# Antibody mutations against ABC-three component system middle component 7

The target is ABC-three component system middle component 7 from Actinomycetaceae, or possibly one domain of it.

Target sequence: MIRLPNKLYTYKESTLALFPPIMEALETGSMPVLELREAVREHIPSATDFIEALSLLLALGSLNLNDDEGTVEHAR

Starting antibody Fv: VH: QVQLQQSGAEVMKPGASVKISCKGTGYTLKDSSIEWVKQRPGHGLERIGEIYPNKDYANYNEKFRGKATFTADKSSKTAYMQLSSLTSEDSAVYYCARRNTGSSSEIYWGQGTSVTVSS VL: DVLMTQTPLSLPVSLGDQASISCRSSQSVSYLFTPNQLEWYLQKPGQSPKLLIYKASNRASGVPDRFSGSGSGTDFTLKISRVEAEDLGVYYCFQRSSIPPTFGGGTKLEIK

Structure prediction before any mutation:
């Protein structure tokens, strides 16, 4: 479930707060999805939260997935 | 062409530390992961972990946490692995390998570094 | 950790024979968008490992077409259609779908 800031969830508890760690890890180039998950583990301890945030960033067009190699990069 | 040159064989005493180097040519570190692999005499291959030098990111097999530490020097294209608190179980050949982060088939291995821990 | 089980441990062959090596993982070697993250390596005596197969079935550059990989999920096979002397050594499967990536125990291909 996507958590937006409201009376029950602050920004830090929302799905939106998960985007910066993912975007920052990819600033220096593409990364395999497995390694990206590990690189952001401290900021995103929940694997479910990671999958949701990554899926949203892909759907919004902020990131591109290379299907052949399973790598992710910024969509410029 | 990609080439990896590892530092020479080491004979160490128990409790000491050793630092193995892996110097590369023919590629850039920004699109590389450097993997480290252990092979004890008469045993199979065991993956220690990897470092992404351009991302300041490393991951380790939990078995080697506290034993192995990865660093890299981007200016010299050299990756390092330090092994601490050596025991006889650390006696092995250690390999480094460079993998292209965008191509799983592009992997190149160093020649190996023998570490012997004598009691 | 994902356990990679290879069989047999030793495979004696005559030159020209077909050889078949099995690798079974304790869980699927797929992660999200990356299926079949399974590699095969050959290590000859005194040498570094050499990549033969990646993504379960793709031959690496320079690898002869007598080598083929197959399988998916948890069961994988490496086949050598006609064994040559240069093929002798220890074969390892390797998964890159879960942290930590892990090797199988190895299969020694040797002359009868």
């Amino acid at each position: 479930m996507i958590r937006l800031p409201n009376k029950l969830y602050t920004y830090k508890e929302s799905t939106l707060a998960l985007f910066p760690p993912i975007m920052e890890a990819l600033e220096t180039g593409s990364m395999p999805v497995l390694e990206l998950r590990e690189a952001v583990r401290e900021h995103i301890p929940s694997a479910t939260d990671f999958i949701e945030a990554l899926s949203l960033l892909l759907a919004l067009g902020s990131l591109n997935l290379n299907d052949d190699e399973g790598t992710v990069e910024h969509a410029r | 062409q990609v080439q990896l040159q590892q530092s020479g064989a080491e004979v160490m005493k128990p409790g000491a530390s050793v630092k193995i180097s892996c110097k590369g040519t023919g590629y850039t570190l920004k699109d590389s992961s450097i993997e480290w692999v252990k092979q004890r005499p008469g045993h199979g291959l065991e993956r220690i972990g990897e470092i992404y030098p351009n991302k300041d990111y490393a991951n380790y097999n939990e078995k080697f946490r506290g034993k192995a530490t990865f660093t890299a020097d981007k200016s010299s294209k050299t990756a390092y692995m330090q092994l601490s608190s050596l025991t006889s179980e650390d006696s092995a050949v250690y390999y480094c390998a460079r993998r292209n982060t965008g191509s799983s088939s592009e992997i190149y291995w160093g020649q190996g570094t023998s570490v012997t821990v004598s009691s | 950790d994902v356990l990679m089980t290879q069989t047999p441990l030793s495979l004696p062959v005559s030159l020209g024979d077909q050889a078949s090596i099995s690798c079974r993982s304790s869980q699927s070697v797929s992660y999200l968008f990356t299926p079949n993250q399974l590699e095969w390596y050959l290590q000859k005596p005194g040498q570094s490992p050499k990549l033969l197969i990646y993504k379960a079935s793709n031959r690496a550059s320079g690898v002869p077409d007598r080598f083929s990989g197959s399988g998916s999920g948890t069961d994988f096979t490496l086949k050598i259609s006609r064994v040559e002397a240069e093929d002798l050594g220890v074969y390892y499967c390797f998964q890159r779908s879960s942290i930590p990536p892990t090797f199988g125990g190895g299969t020694k291909l040797e002359i009868k």

Residues are numbered sequentially along each chain. The site spans the target's helical V33, L34, E35, E38, A39 and I51, loop residues 28–32 and 67–69, and strand residues including L65, G70 and E73. All structures and binding effects here come from computer models, not measurements. Each variant is made from the running best and compared with it.

## Light-chain F33R

Q: What does light-chain F33R do to the starting design?

A: Predicted affinity falls sharply, and the model finds no reliable binding arrangement. In CDR-L1, F33 rests against the target's L58 and L65. These leucines probably suit a nonpolar ring better than a charged group.

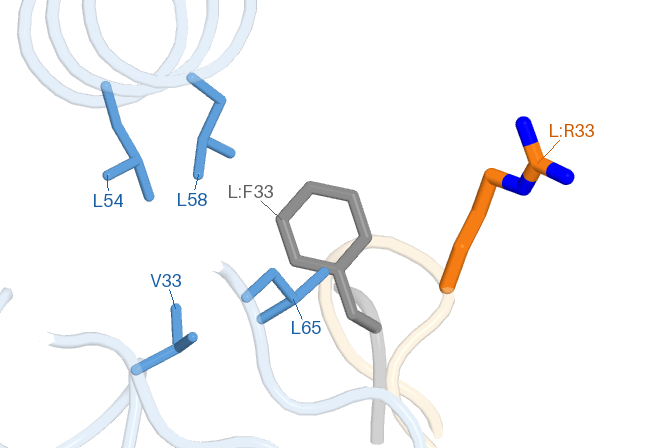
Light-chain F33R with target V33, L54, L58 and L65, showing the old side chain in gray, the new in orange and target residues in blue. These views use one predicted model apiece and draw its polar contacts as dashes; the text counts only contacts that most of the models share.

## Heavy-chain Y52V + light-chain S97Y

Q: How does heavy-chain Y52V + light-chain S97Y fare?

A: It is far inferior by the score, with an uncertain pose. Heavy-chain Y52 lies against target E35, while light-chain S97 only grazes target L34. Lost ring packing or added crowding could be responsible.

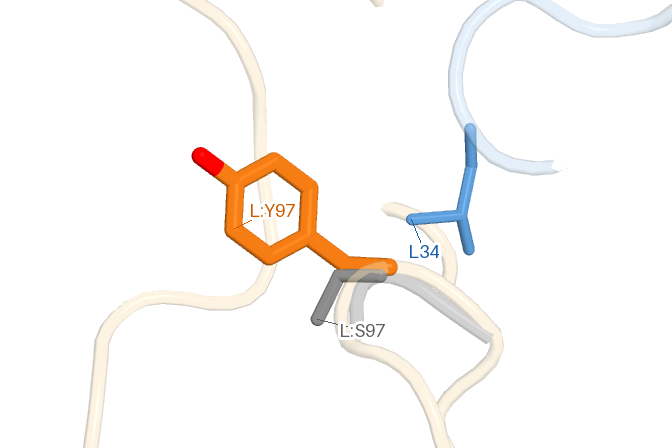
Light-chain S97Y, overlaid on the earlier design's pose, with target L34.

## Light-chain Y31R + S98R

Q: What follows from light-chain Y31R + S98R?

A: Predicted affinity falls steeply, and no dependable pose emerges. Y31 covers the target's V33 and L34, and S98 just brushes that leucine. Two positive charges probably suit this greasy patch poorly, though neither is tested alone.

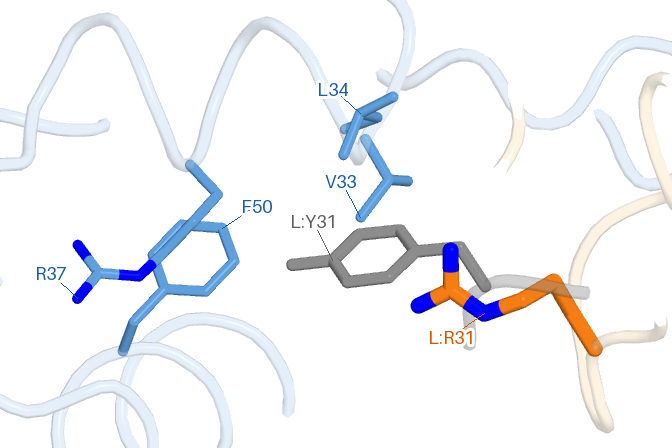
Light-chain Y31R, overlaid on the earlier design's pose, with target V33, L34, R37 and F50.

## Light-chain I99F

Q: What does light-chain I99F change in CDR-L3?

A: Predicted affinity holds about level. The isoleucine touches target L34, whereas the ring meets target E38, and light-chain L32 loses target V33. The extra bulk seems merely to relocate the packing.

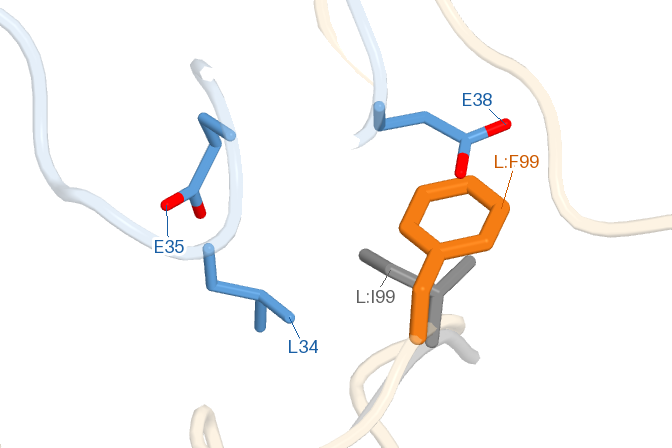
Light-chain I99F with target L34, E35 and E38.

## Heavy-chain Y57R + light-chain L32I

Q: How does heavy-chain Y57R + light-chain L32I compare?

A: It is inferior by the score and cannot be placed with confidence. Heavy-chain Y57 covers target M31, E38 and A39, and light-chain L32 meets target V33 and I51. Arginine could pair with glutamate but gives up a flat ring, while isoleucine shifts a branch point. Either may matter.

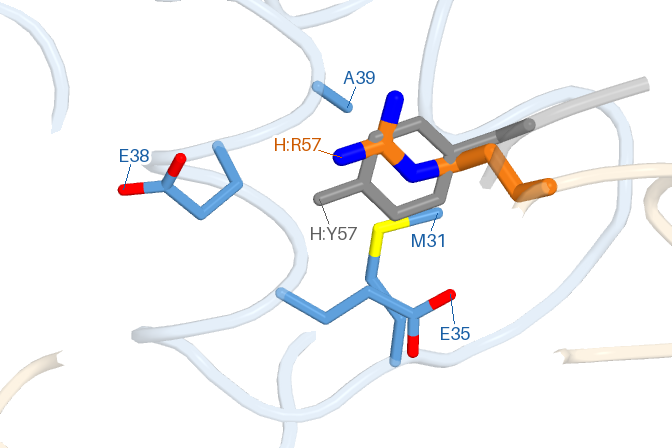
Heavy-chain Y57R with target M31, E35, E38 and A39.

## Heavy-chain Y57W

Q: What happens with heavy-chain Y57W in CDR-H2?

A: Predicted affinity rises, making this the running best. Tryptophan keeps tyrosine's contacts with target M31, E38 and A39 and adds E35, so its broader ring probably covers the helix better. Heavy-chain N54 gains a hydrogen bond to the target's T28 backbone, while heavy-chain N59 loses one to target E35.

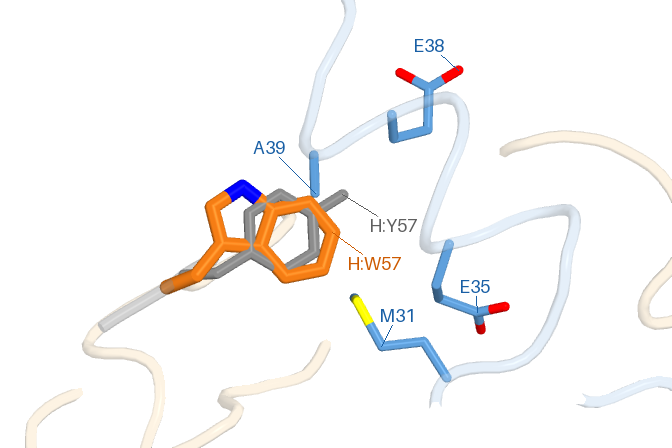
Heavy-chain Y57W with target M31, E35, E38 and A39.

## Light-chain Y31N + F33S

Q: Where does light-chain Y31N + F33S lead?

A: To a large fall in predicted affinity and an unresolved pose. In the running best, Y31 contacts target V33, L34 and R37, and F33 contacts target L54, L58 and L65. Two small polar residues probably cannot replace that much nonpolar surface.

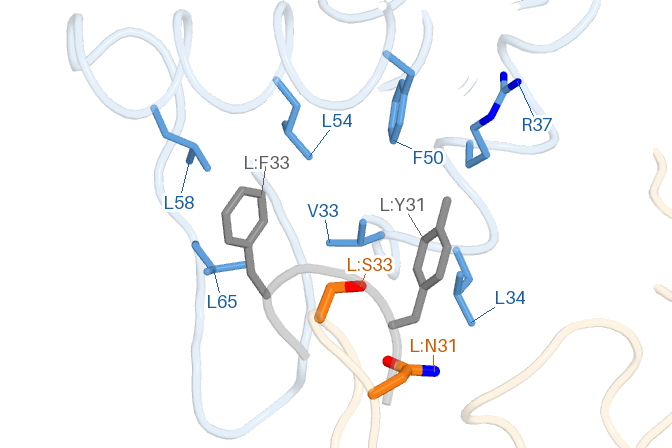
Light-chain Y31N + F33S with target V33, L34, R37, F50, L54, L58 and L65.

## Light-chain Y31F

Q: What is the effect of light-chain Y31F?

A: Predicted affinity barely moves. Phenylalanine retains target V33, L34 and R37 and adds F50, although light-chain L32 and T34 shed contacts. The hydroxyl appears dispensable.

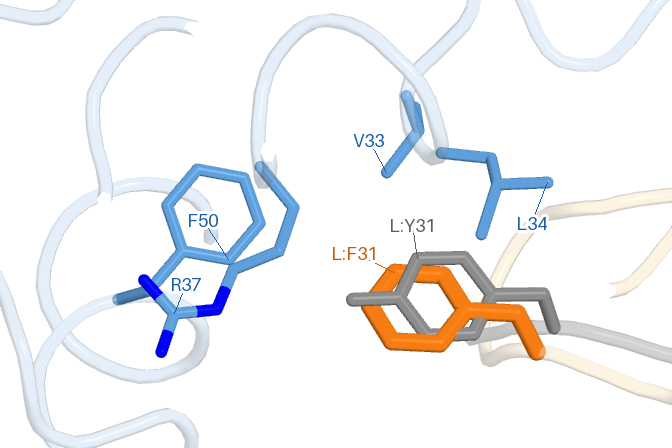
Light-chain Y31F with target V33, L34, R37 and F50.

## Heavy-chain G102K

Q: What does heavy-chain G102K do in CDR-H3?

A: It roughly ties by the score and is not kept. Glycine's backbone hydrogen bond to target S30 gives way to a salt bridge with target E73, and light-chain T34 loses target V33. Gains and losses may cancel.

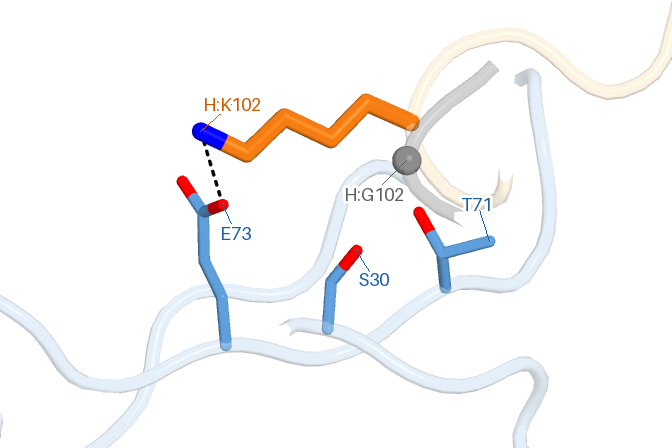
Heavy-chain G102K with target S30, T71 and E73.

## Heavy-chain T101V + G102K

Q: And heavy-chain T101V + G102K together?

A: The pair is superior by the score, and both enter the running best. Their backbone hydrogen bonds to target S30 are replaced: V101 nestles against target S30, M31 and P32, while K102 touches S30 and pairs with target E73. Since G102K alone is neutral, valine's nonpolar packing probably tips the balance, though it may need the lysine.

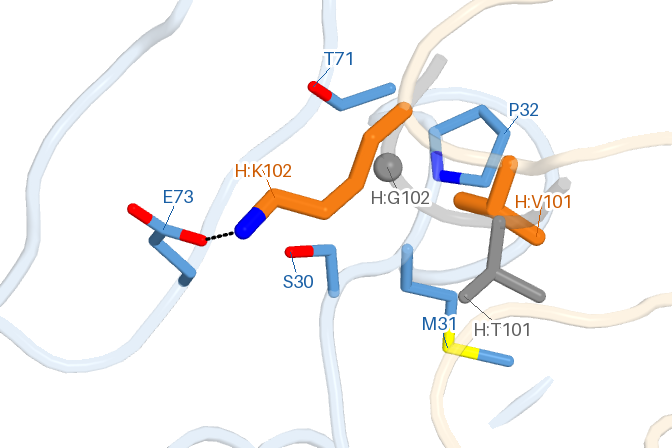
Heavy-chain T101V + G102K with target S30, M31, P32, T71 and E73.

## Light-chain T34M

Q: How does light-chain T34M turn out?

A: Predicted affinity rises, and the mutation is carried forward. Both residues touch target G70, while light-chain F33 trades target V33 for G70. Flexible methionine may fit better over the backbone that glycine leaves exposed, but the contacts do not settle this.

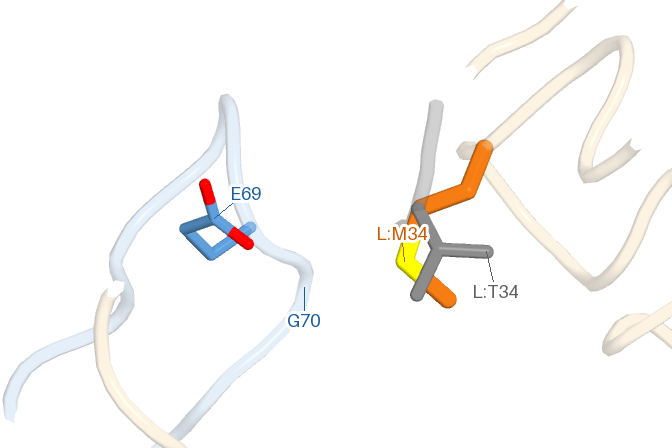
Light-chain T34M with target E69 and G70.

## Light-chain L32T

Q: What comes of light-chain L32T?

A: Predicted affinity is essentially unchanged. Threonine still reaches target I51, and light-chain F33 exchanges target G70 for V33, L54 and L58. A smaller branched residue seems sufficient.

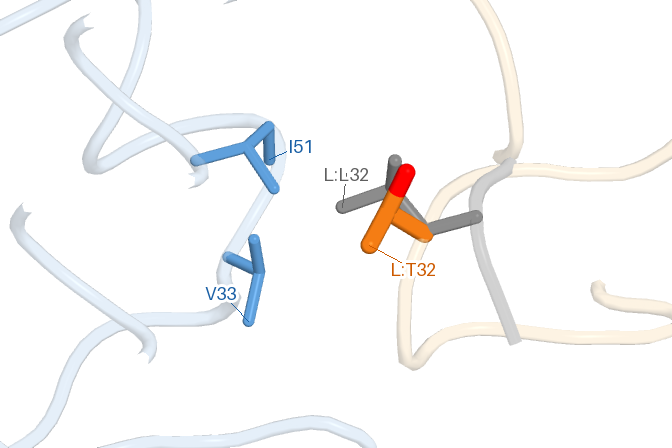
Light-chain L32T with target V33 and I51.

## Light-chain L32T + I99S

Q: How does light-chain L32T + I99S perform?

A: It is about even by the score, so neither mutation is kept. T32 maintains contact with target I51. S99 touches target L34 and E38, as isoleucine now does, and adds a hydrogen bond to E38 that may offset its smaller surface.

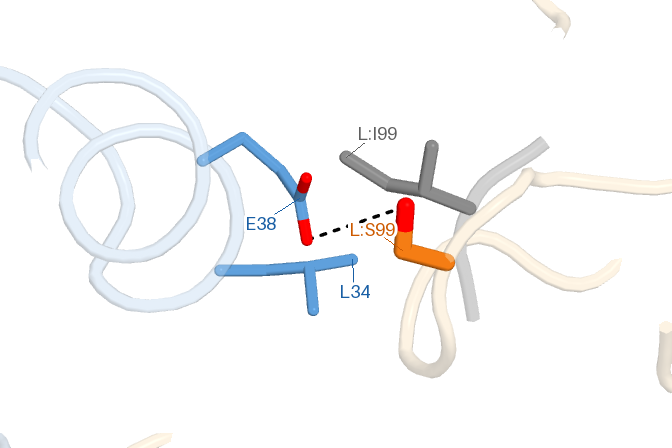
Light-chain I99S with target L34 and E38.

## Heavy-chain E106D + light-chain I99S

Q: What about heavy-chain E106D + light-chain I99S?

A: Predicted affinity falls. Neither acidic residue at heavy-chain 106 contacts the target consistently. Light-chain S99 touches target E38 without a hydrogen bond and loses target L34, making it the likelier cause.

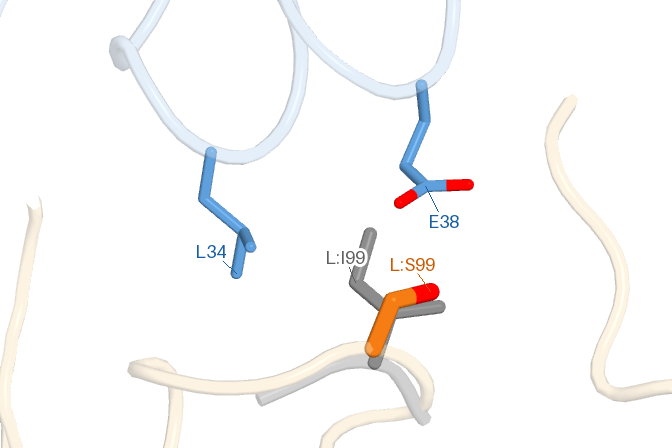
Light-chain I99S with target L34 and E38.

## Light-chain I99S

Q: What does light-chain I99S do alone?

A: It is inferior by the score. Serine again keeps target E38 but loses L34, and heavy-chain N59 regains its hydrogen bond to target E35. Coverage of L34 probably matters here, since the serine variant that preserves it holds level. Phenylalanine's earlier tie without that contact may reflect compensating bulk.

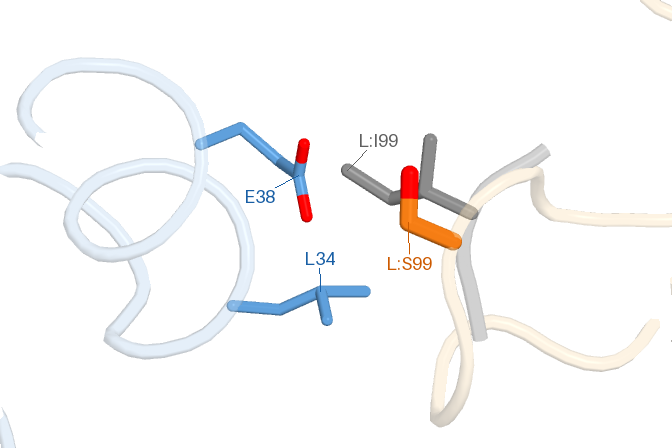
Light-chain I99S with target L34 and E38.

## Light-chain K55Q

Q: What is the result of light-chain K55Q in CDR-L2?

A: Predicted affinity stays much the same. Glutamine makes lysine's hydrogen bond to the target's D68 backbone, suggesting that a donor suffices without the charge.

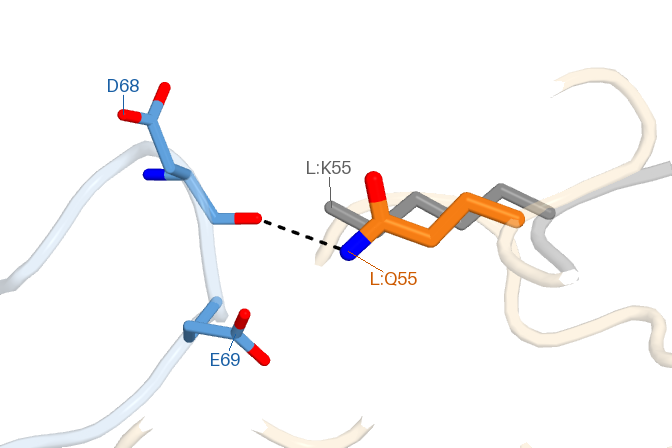
Light-chain K55Q with target D68 and E69.

## Heavy-chain E50Y + light-chain Y31I

Q: What does heavy-chain E50Y + light-chain Y31I produce?

A: A steep fall in predicted affinity. Heavy-chain Y50 still touches target E35 and removes a like charge beside it. However, light-chain I31 keeps only L34 of the target's V33 and L34 pair, and light-chain F33 and M34 both leave target G70. Losing the ring at 31 may outweigh the relieved repulsion, but neither mutation is isolated.

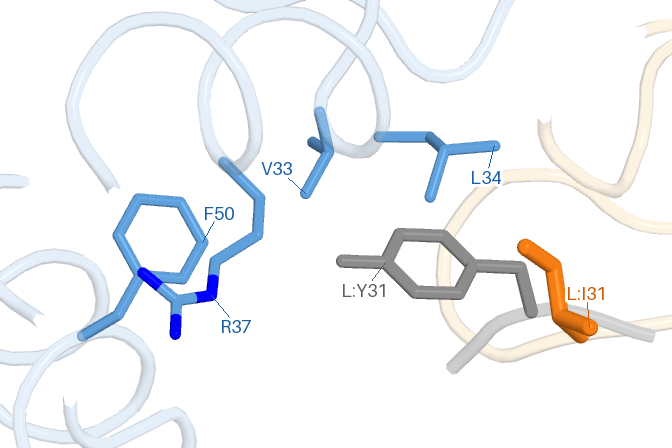
Light-chain Y31I with target V33, L34, R37 and F50.

## Light-chain L32A

Q: How does light-chain L32A compare?

A: It is inferior by the score. Leucine's contact with target I51 disappears, and alanine finds no lasting replacement. Given threonine's tie, this position seems to need enough reach to meet I51.

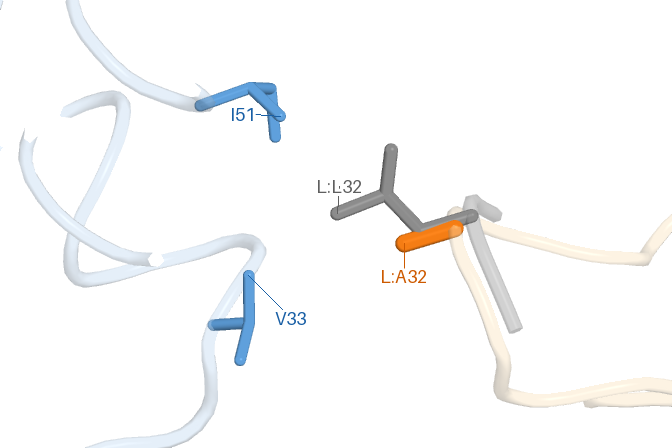
Light-chain L32A with target V33 and I51.

## The overall best design

The best design carries heavy-chain Y57W + T101V + G102K and light-chain T34M. It is far superior to the start by the score, and its interface is modelled with confidence.

Final sequence: VH: QVQLQQSGAEVMKPGASVKISCKGTGYTLKDSSIEWVKQRPGHGLERIGEIYPNKDWANYNEKFRGKATFTADKSSKTAYMQLSSLTSEDSAVYYCARRNVKSSSEIYWGQGTSVTVSS VL: DVLMTQTPLSLPVSLGDQASISCRSSQSVSYLFMPNQLEWYLQKPGQSPKLLIYKASNRASGVPDRFSGSGSGTDFTLKISRVEAEDLGVYYCFQRSSIPPTFGGGTKLEIK

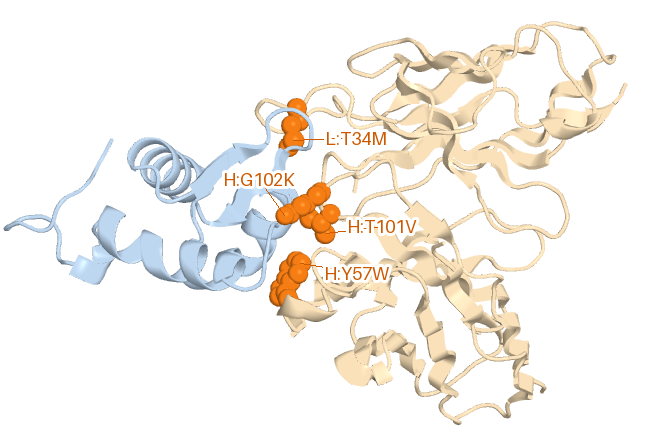
The whole final complex, with the target pale blue, the binder pale orange and side chains that differ from the start as orange spheres.

## What this target wants

On the heavy chain, the predictions favor a broad aromatic ring at 57, over target M31, E35, E38 and A39. They also favor valine at 101 against the target's S30–P32 loop, together with lysine at 102 reaching target E73.

On the light chain, they favor rings at 31 and 33, against target V33 and L34 and near target L65 respectively, and methionine at 34 over target G70. Leucine or threonine at 32 reaches target I51, isoleucine or phenylalanine serves at 99, and lysine or glutamine at 55 bonds to the target's D68 backbone.

The predictions argue against arginine at light-chain 33, alanine at light-chain 32 and serine alone at light-chain 99. Every variant that removes a ring from light-chain 31 or 33, or heavy-chain 52 or 57, lowers predicted affinity, though only light-chain F33R tests such a loss by itself.